# Minibinder edits against a bacterial GIY-YIG domain-containing protein

The target was a GIY-YIG domain-containing protein from bacteria.

Target sequence, possibly one domain of the protein: MGARNYYVYLLTNKGNTVTYAGVTNDLARRIYEHKNKLIEGFTSKYNVNKLVYFEECNDINAAISREKQIKGGSRQDKINLINSSNPDWKDLSGDWD

Starting binder sequence: MSKLEEIKREFADAEGVSYKKFDKASNKVLKKHGIKKPKDEEAYVKLVEKELLKLAEEILNNI

The predicted pose of the binder on its target:
């Protein structure tokens, strides 16, 4: 199954006060949809569209399980995860468009 | 359900916590910060919504 990839990701708002966990097979498109409010719900309502963390895997069931693990973690767990690779909380999609 | 309950459920779901725990923690934190209920219910809902977004980290630390 070489070429199929799945992404587990975390978004935050401008103020870094809330997070949203998601899973997708097309991260760039999903982030475009979030930033353009094409997805109804929490992220569009509160402008939670800054990509602060993502990881890649090649198994959909593993990706879904990982997303649930991250979502169910404490606030501090999510902060630690983001800080491990993106301590400045930069928008990792900043040059994708 | 009420607009306020709907909003709190949205925050709780996004953060992966139960509504009951989030509601209890949010009420405690809002009271600590002196967030008073105005007479106008729509104004109260908007105020709580703004404060939840601002105070989310503190609220989650009280769960």
């Amino acid at each position: 199954m070489g070429a199929r990839n799945y992404y587990v990701y975390l978004l935050t708002n401008k103020g870094n006060t809330v997070t949203y966990a998601g899973v997708t097979n097309d991260l760039a498109r999903r982030i475009y949809e979030h930033k353009n409010k094409l997805i109804e719900g929490f992220t569009s309502k509160y402008n939670v569209n800054k990509l602060v963390y993502f990881e890649e895997c090649n198994d959909i069931n593993a990706a879904i399980s990982r997303e649930k693990q991250i979502k169910g973690g404490s606030r501090q767990d999510k902060i630690n995860l983001i800080n491990s690779s993106n301590p400045d909380w930069k928008d990792l999609s900043g040059d994708w468009d | 359900m009420s607009k306020l309950e709907e909003i709190k459920r949205e925050f709780a779901d996004a953060e992966g916590v139960s509504y009951k725990k989030f509601d209890k923690a949010s009420n405690k934190v809002l009271k600590k910060h002196g967030i008073k209920k105005p007479k106008d219910e729509e104004a109260y809902v908007k105020l709580v919504e703004k404060e939840l977004l601002k105070l989310a980290e503190e609220i989650l630390n009280n769960i």

Every structure and every effect on binding described here was computed, not measured.

## Gly34Pro

Changing the binder's Gly34 to proline gave a mutant that ranked better than the starting design. This loop position made no lasting contact with the target before or after, so the contacts did not explain the gain. Proline restricts the backbone far more than glycine and may have steadied the loop. The mutant became the working design.

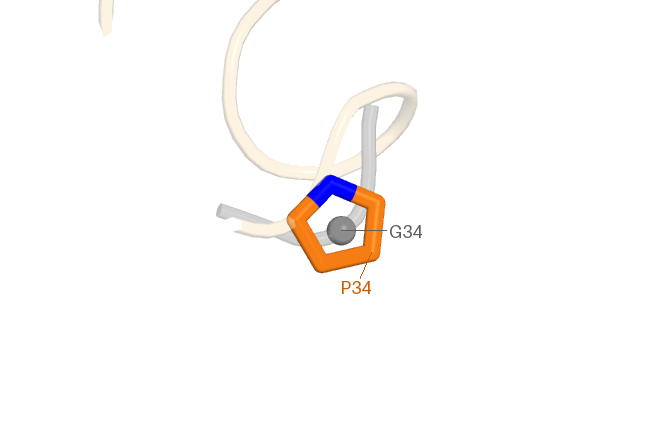
Gly34Pro, with the old side chain gray and the new one orange; target residues, blue in close-ups, are too distant to appear here. In every panel, a dashed line is a polar contact in that particular model; the text follows the consensus of the predictions, so the two can differ.

## Glu15Gln

With Glu15Gln in the binder's first helix, computed binding went up. Glu15 had hydrogen-bonded to the target's Thr19, including its backbone, and held target Lys78 through a backbone hydrogen bond and a salt bridge. Glutamine kept the hydrogen bonds, gave up the salt bridge and settled against target Val18. A neutral amide is cheaper to shield from water than a carboxylate, which may have outweighed the lost charge pair. The edit was kept.

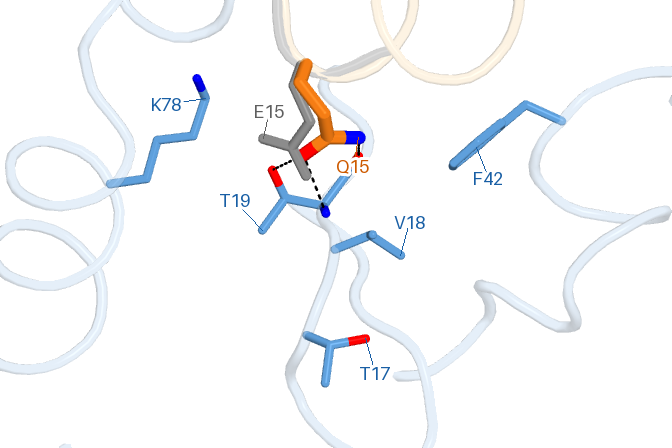
Glu15Gln beside target Thr17, Val18, Thr19, Phe42 and Lys78.

## Phe11His

The Phe11His mutant, also in the first helix, ranked far worse than the working design. Phe11 had rested against a hydrophobic patch formed by the target's Val18, Phe42 and Tyr46. Histidine still met the aromatic residues but lost Val18. Its smaller, more polar ring probably covered the patch less well and was harder to bury. Phe11 stayed.

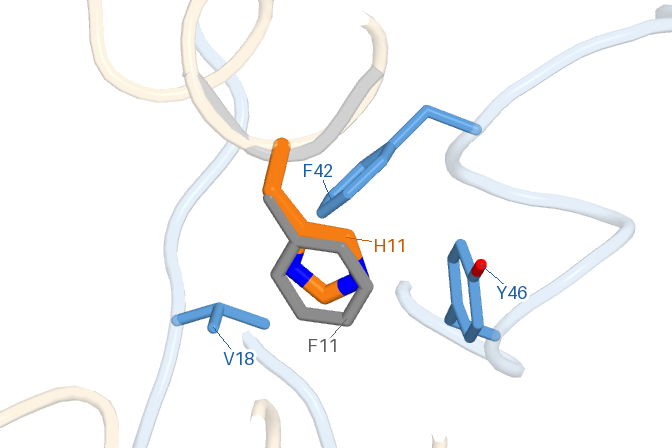
Phe11His with target Val18, Phe42 and Tyr46.

## Ala14Tyr and Gln15His

Computed binding fell sharply when Ala14Tyr and Gln15His were made together in the first helix. Ala14 had lain against target Phe42, while Gln15 engaged target Val18, Thr19 and Lys78. The mutant could not be placed reliably on the target, so there were no new contacts to interpret. Neighbouring rings may have crowded this stretch, but neither edit could be blamed alone. Both were dropped.

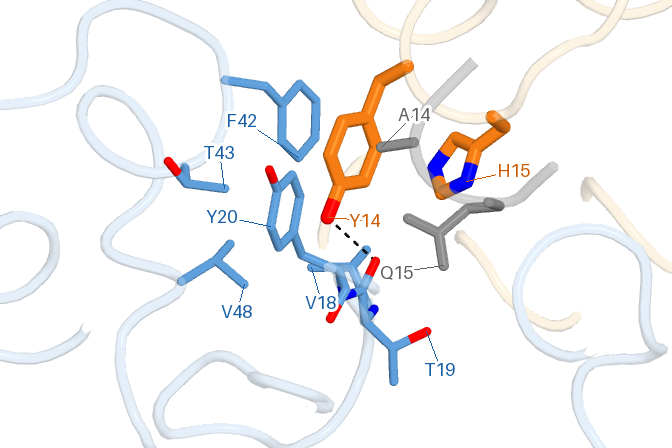
Ala14Tyr and Gln15His among target residues including Val18, Thr19, Tyr20 and Phe42.

## Ala56Gln

Ala56Gln, in the binder's third helix, was expected to give a much weaker binder. Alanine had sat against the target's Thr17; glutamine kept that contact and also reached target Val18. The contacts alone therefore did not account for the loss. One possibility is that a long, polar side chain fitted poorly where a methyl group had allowed a close approach. The working design retained Ala56.

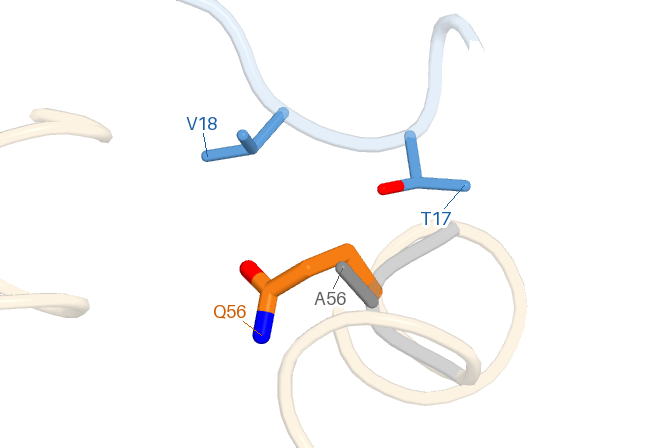
Ala56Gln next to target Thr17 and Val18.

## Leu53Phe

Replacing Leu53 with phenylalanine in the third helix made the design rank far worse. Leu53 had touched target Val18 and formed a backbone hydrogen bond with target Thr17. Phe53 did neither, lying instead against the target's Asn13 and Tyr46. Binder Gln15 also lost Val18 and binder Ala56 lost Thr17, although binder Glu57 came to rest on Thr17. The rigid, larger ring seems to have shifted how the binder sat, and the edit was discarded.

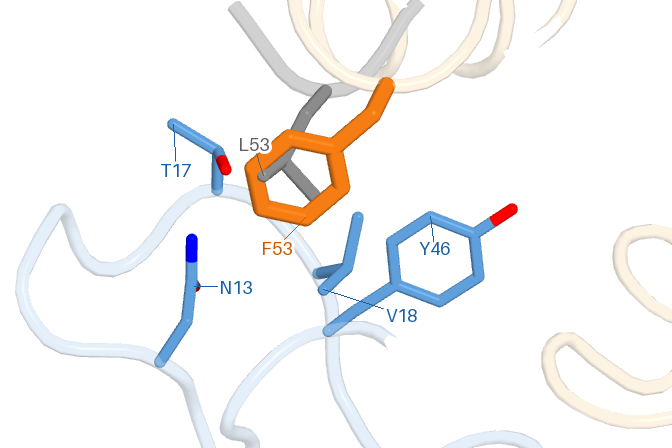
Leu53Phe with target Asn13, Thr17, Val18 and Tyr46.

## Glu51Asn and Glu57Asp

The mutant carrying Glu51Asn and Glu57Asp, both in the third helix, ranked better. Position 51 had no persistent target contact in either form. Glu57 had only grazed the target's Thr17, Arg75 and Ile79, whereas Asp57 lay against Thr17 and made a backbone-to-backbone hydrogen bond with it.

That bond did not use the carboxylate, so the shorter side chain may simply have let the main chains approach. The visible change was at position 57, but the edits were not tested separately and neither could take sole credit. Both joined Pro34 and Gln15 in the working design.

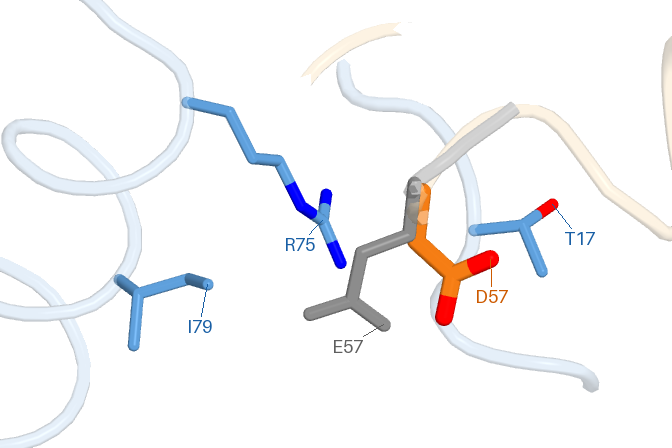
Glu57Asp near target Thr17, Arg75 and Ile79.

## Phe11Val and Gln15His

Pairing Phe11Val with Gln15His in the first helix sent computed binding down steeply. Where Phe11 had covered the target's Val18, Phe42 and Tyr46, valine only brushed Val18 and Phe42. His15 preserved the contacts with target Val18 and Thr19 but lost the backbone hydrogen bond to target Lys78.

Elsewhere, binder Glu10 gained contacts with target Lys45 and Tyr46, while binder Glu49 lost its salt bridge to Lys45 and binder Leu53 left Val18. Poorer coverage of the hydrophobic patch would agree with Phe11His, though His15 may also have contributed. Neither edit was kept.

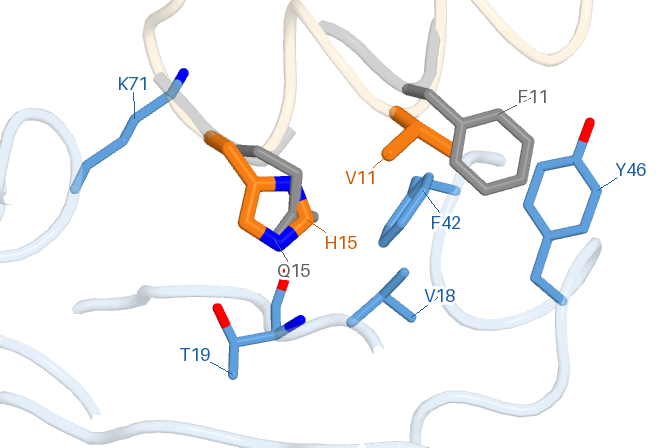
Phe11Val and Gln15His with target Val18, Thr19, Phe42, Tyr46 and Lys71.

## Ala14Ile and Gly16Glu

A far weaker binder was predicted for Ala14Ile combined with Gly16Glu. Ala14 had contacted target Phe42, and Gly16, in the loop after the first helix, had skimmed target Lys71 and Gly72. No dependable bound arrangement emerged for the mutant, leaving the cause open. Branched isoleucine may have fitted badly, or the turn may have needed glycine's backbone freedom. The working design was unchanged.

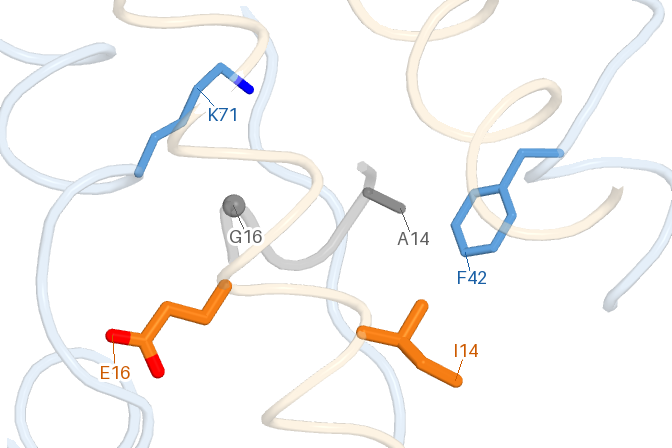
Ala14Ile and Gly16Glu beside target Phe42 and Lys71.

## Ala14His

Ala14His on its own left computed binding about the same. Histidine maintained alanine's contact with target Phe42 and extended to target Tyr20, and binder Glu10 also met Phe42. In exchange, binder Asp13 lost its backbone hydrogen bond to target Lys71, and binder Glu49 its salt bridge to target Lys45. There was evidently room for a ring here, but the added packing and lost polar contacts may have cancelled out. Ala14 remained.

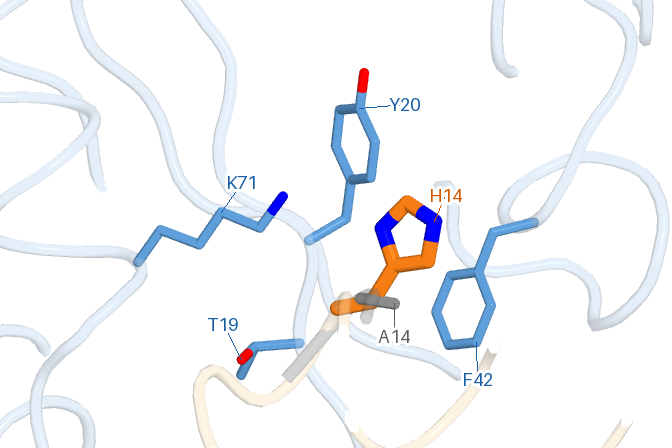
Ala14His with target Thr19, Tyr20, Phe42 and Lys71.

## Ala14Tyr and Asp57Gln

Together, Ala14Tyr in the first helix and Asp57Gln in the third ranked worse. Tyr14 behaved much as His14 had, touching target Tyr20 and Phe42, with the same gain at binder Glu10 and the same losses at binder Asp13 and Glu49. Gln57 gave up aspartate's packing and main-chain hydrogen bond with target Thr17, and instead leaned on and hydrogen-bonded to target Arg75.

Since similar changes around position 14 had been neutral with histidine, leaving Thr17 was a plausible cost, although tyrosine's extra bulk could not be excluded. Both edits were set aside.

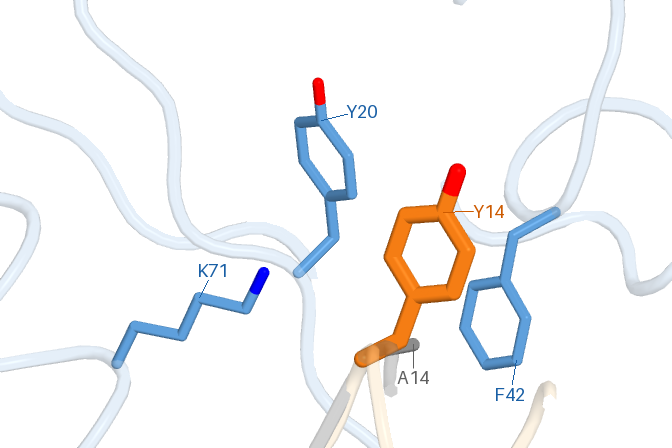
Ala14Tyr near target Tyr20, Phe42 and Lys71.

## Leu53Phe alongside Asn51 and Asp57

Leu53Phe was tried in the working design that now held Asn51 and Asp57, and computed binding dropped a long way. This time phenylalanine kept leucine's packing against target Val18 and Tyr46 while adding target Asn13, but the backbone hydrogen bond to target Thr17 again disappeared. Binder Asp57 traded its own hydrogen bond with Thr17 for a salt bridge to target Arg75, and binder Gln15 lost Val18. In both backgrounds, the ring appeared to disturb the fit around Thr17 and Val18. Leu53 was retained.

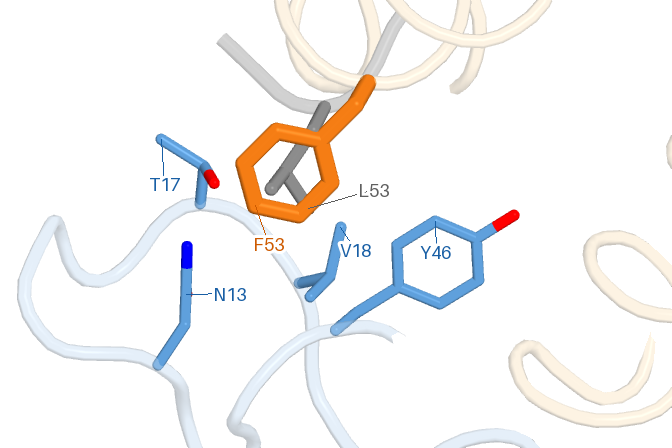
Leu53Phe among target Asn13, Thr17, Val18 and Tyr46.

## Leu60Phe

Near the end of the third helix, Leu60Phe ranked far worse than the working design. Both side chains lay against the target's Arg75 and no other contact changed, so the contacts offered no explanation. A flat, bulky ring may have matched the space beside the arginine less well than leucine did. The edit was not carried forward.

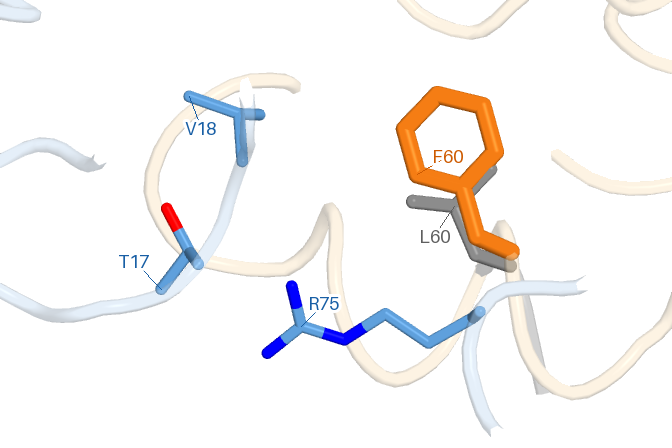
Leu60Phe with target Thr17, Val18 and Arg75.

## Glu49Met

The third-helix mutant Glu49Met was expected to be a much weaker binder. Glu49 had formed a salt bridge with target Lys45 while both hydrogen-bonding to and resting against target Tyr46. Methionine, with no carboxylate, preserved only the packing.

Farther away, binder Gln15 lost a hydrogen bond to target Thr19, binder Asp57 left target Thr17 for a salt bridge with target Arg75, and binder Glu10 gained packing against Lys45. Glutamate's polar contacts probably helped to position the wider interface. Glu49 stayed in place.

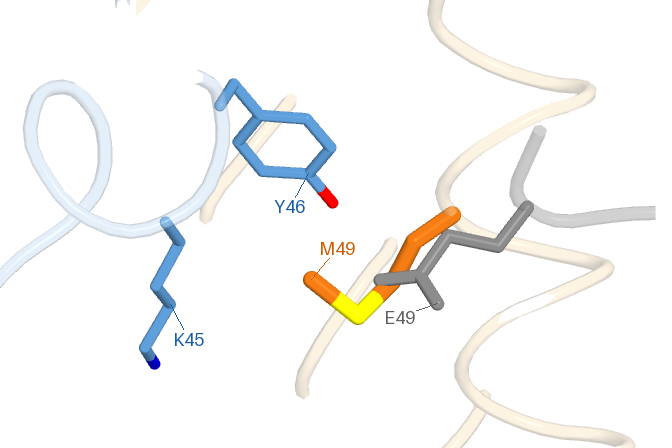
Glu49Met beside target Lys45 and Tyr46.

## Glu49Asp

Shortening the same side chain with Glu49Asp also lowered computed binding greatly. Aspartate kept the hydrogen bond and packing with target Tyr46 but lost the salt bridge to target Lys45. Binder Asp57 again moved from target Thr17 to target Arg75, and binder Glu10 picked up target Phe42. Taken with the methionine result, this suggested that the position needed glutamate's reach as well as its charge. The edit was dropped.

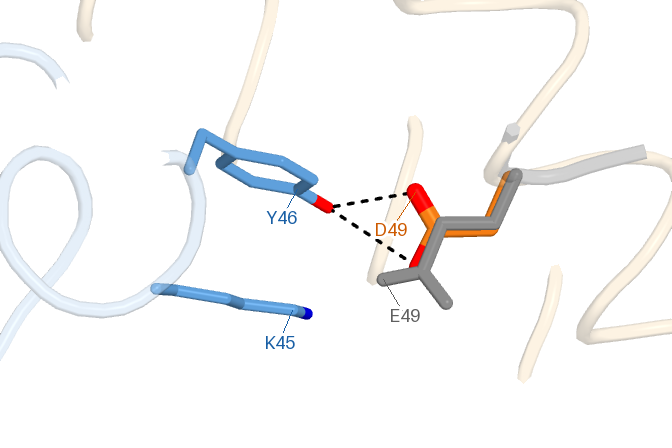
Glu49Asp beside target Lys45 and Tyr46.

## Glu10Tyr and Gln15His

With Glu10Tyr and Gln15His in the first helix, the design ranked worse. Tyr10 replaced a salt bridge to target Lys45 with packing across the target's Gly41, Phe42, Lys45 and Tyr46. His15 kept target Val18 and the bond to the backbone of target Thr19, and added Phe42, but lost glutamine's other hydrogen bonds to Thr19 and target Lys78. Broader packing apparently did not repay the lost polar contacts, though the cost could not be divided between the edits. Neither was adopted.

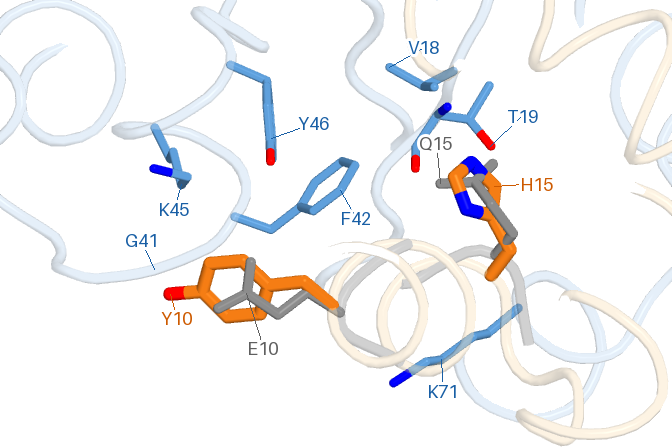
Glu10Tyr and Gln15His with target residues including Val18, Thr19, Gly41, Phe42, Lys45 and Tyr46.

## Gln15Glu and Pro34Gly

Gln15Glu and Pro34Gly restored the starting residues at both positions, and the result was expected to be a weaker binder. Glu15 regained the salt bridge to target Lys78 and kept the hydrogen bonds, but no longer lay against target Val18. Loop position 34 still had no stable target contact. The outcome agreed with the earlier separate gains from glutamine and proline, both of which stayed in the working design.

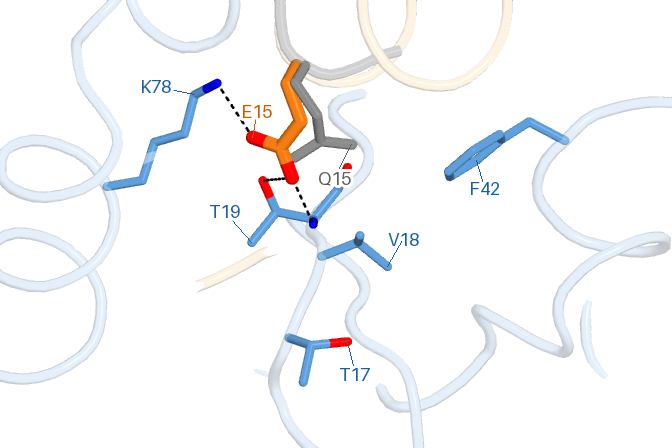
Gln15Glu with target Thr17, Val18, Thr19, Phe42 and Lys78.

## Leu60Ile

Computed binding went down with Leu60Ile in the third helix. Isoleucine rested on target Arg75 as leucine had, and binder Asp57 now touched that arginine too, so no lost contact explained the decline. Branching next to the backbone may have suited the helix or the local fit less well. Together with Leu60Phe, this pointed to a preference for leucine's shape over hydrophobicity alone. Leu60 was kept.

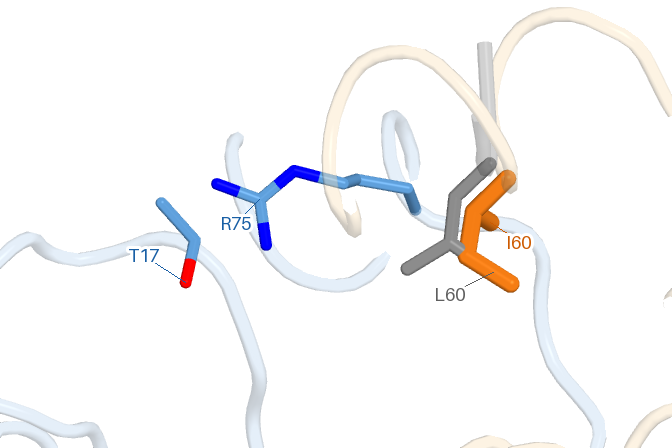
Leu60Ile near target Thr17 and Arg75.

## Glu15Gln, Gly34Pro, Glu51Asn and Glu57Asp together

The best design overall carried Glu15Gln, Gly34Pro, Glu51Asn and Glu57Asp. It ranked far better than the starting design, and its interface was predicted with confidence.

Final binder sequence: MSKLEEIKREFADAQGVSYKKFDKASNKVLKKHPIKKPKDEEAYVKLVEKNLLKLADEILNNI

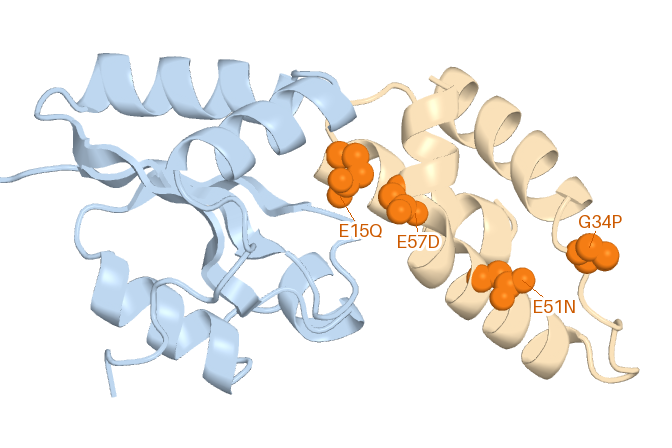
The whole final complex, with the target pale blue, the binder pale orange and the side chains that differ from the start as orange spheres.

The predictions favored a binder whose first and third helices covered the target's Val18, Phe42 and Tyr46 with well-matched hydrophobic side chains: phenylalanine at binder position 11 and leucine at 53. Around that patch they favored glutamate at 49, long enough to engage both target Lys45 and Tyr46, and neutral glutamine at 15, hydrogen-bonding to target Thr19 while touching Val18. Binder Glu10 and Asp13 added polar contacts with target Lys45 and Lys71 respectively, though neither was edited alone.

Close contact with target Thr17 was another recurring preference, supplied by backbone hydrogen bonds from binder Leu53 and Asp57 and by a small alanine at 56. Asp57 was only ever introduced together with Asn51. Leucine was the preferred residue at binder position 60, against target Arg75, and proline was favored in the loop at 34. Alanine sufficed at 14, where histidine was tolerated without benefit.

The predictions disfavored a smaller or more polar residue at binder position 11, phenylalanine at 53 or 60, isoleucine at 60, glutamine at 56, and a shorter or uncharged side chain at 49. Every mutant with His15 ranked lower, although each carried a second edit, and so did every mutant in which binder residue 57 exchanged its hydrogen bond with target Thr17 for a contact with target Arg75. Extra contacts from larger side chains were not, by themselves, a sign of stronger predicted binding.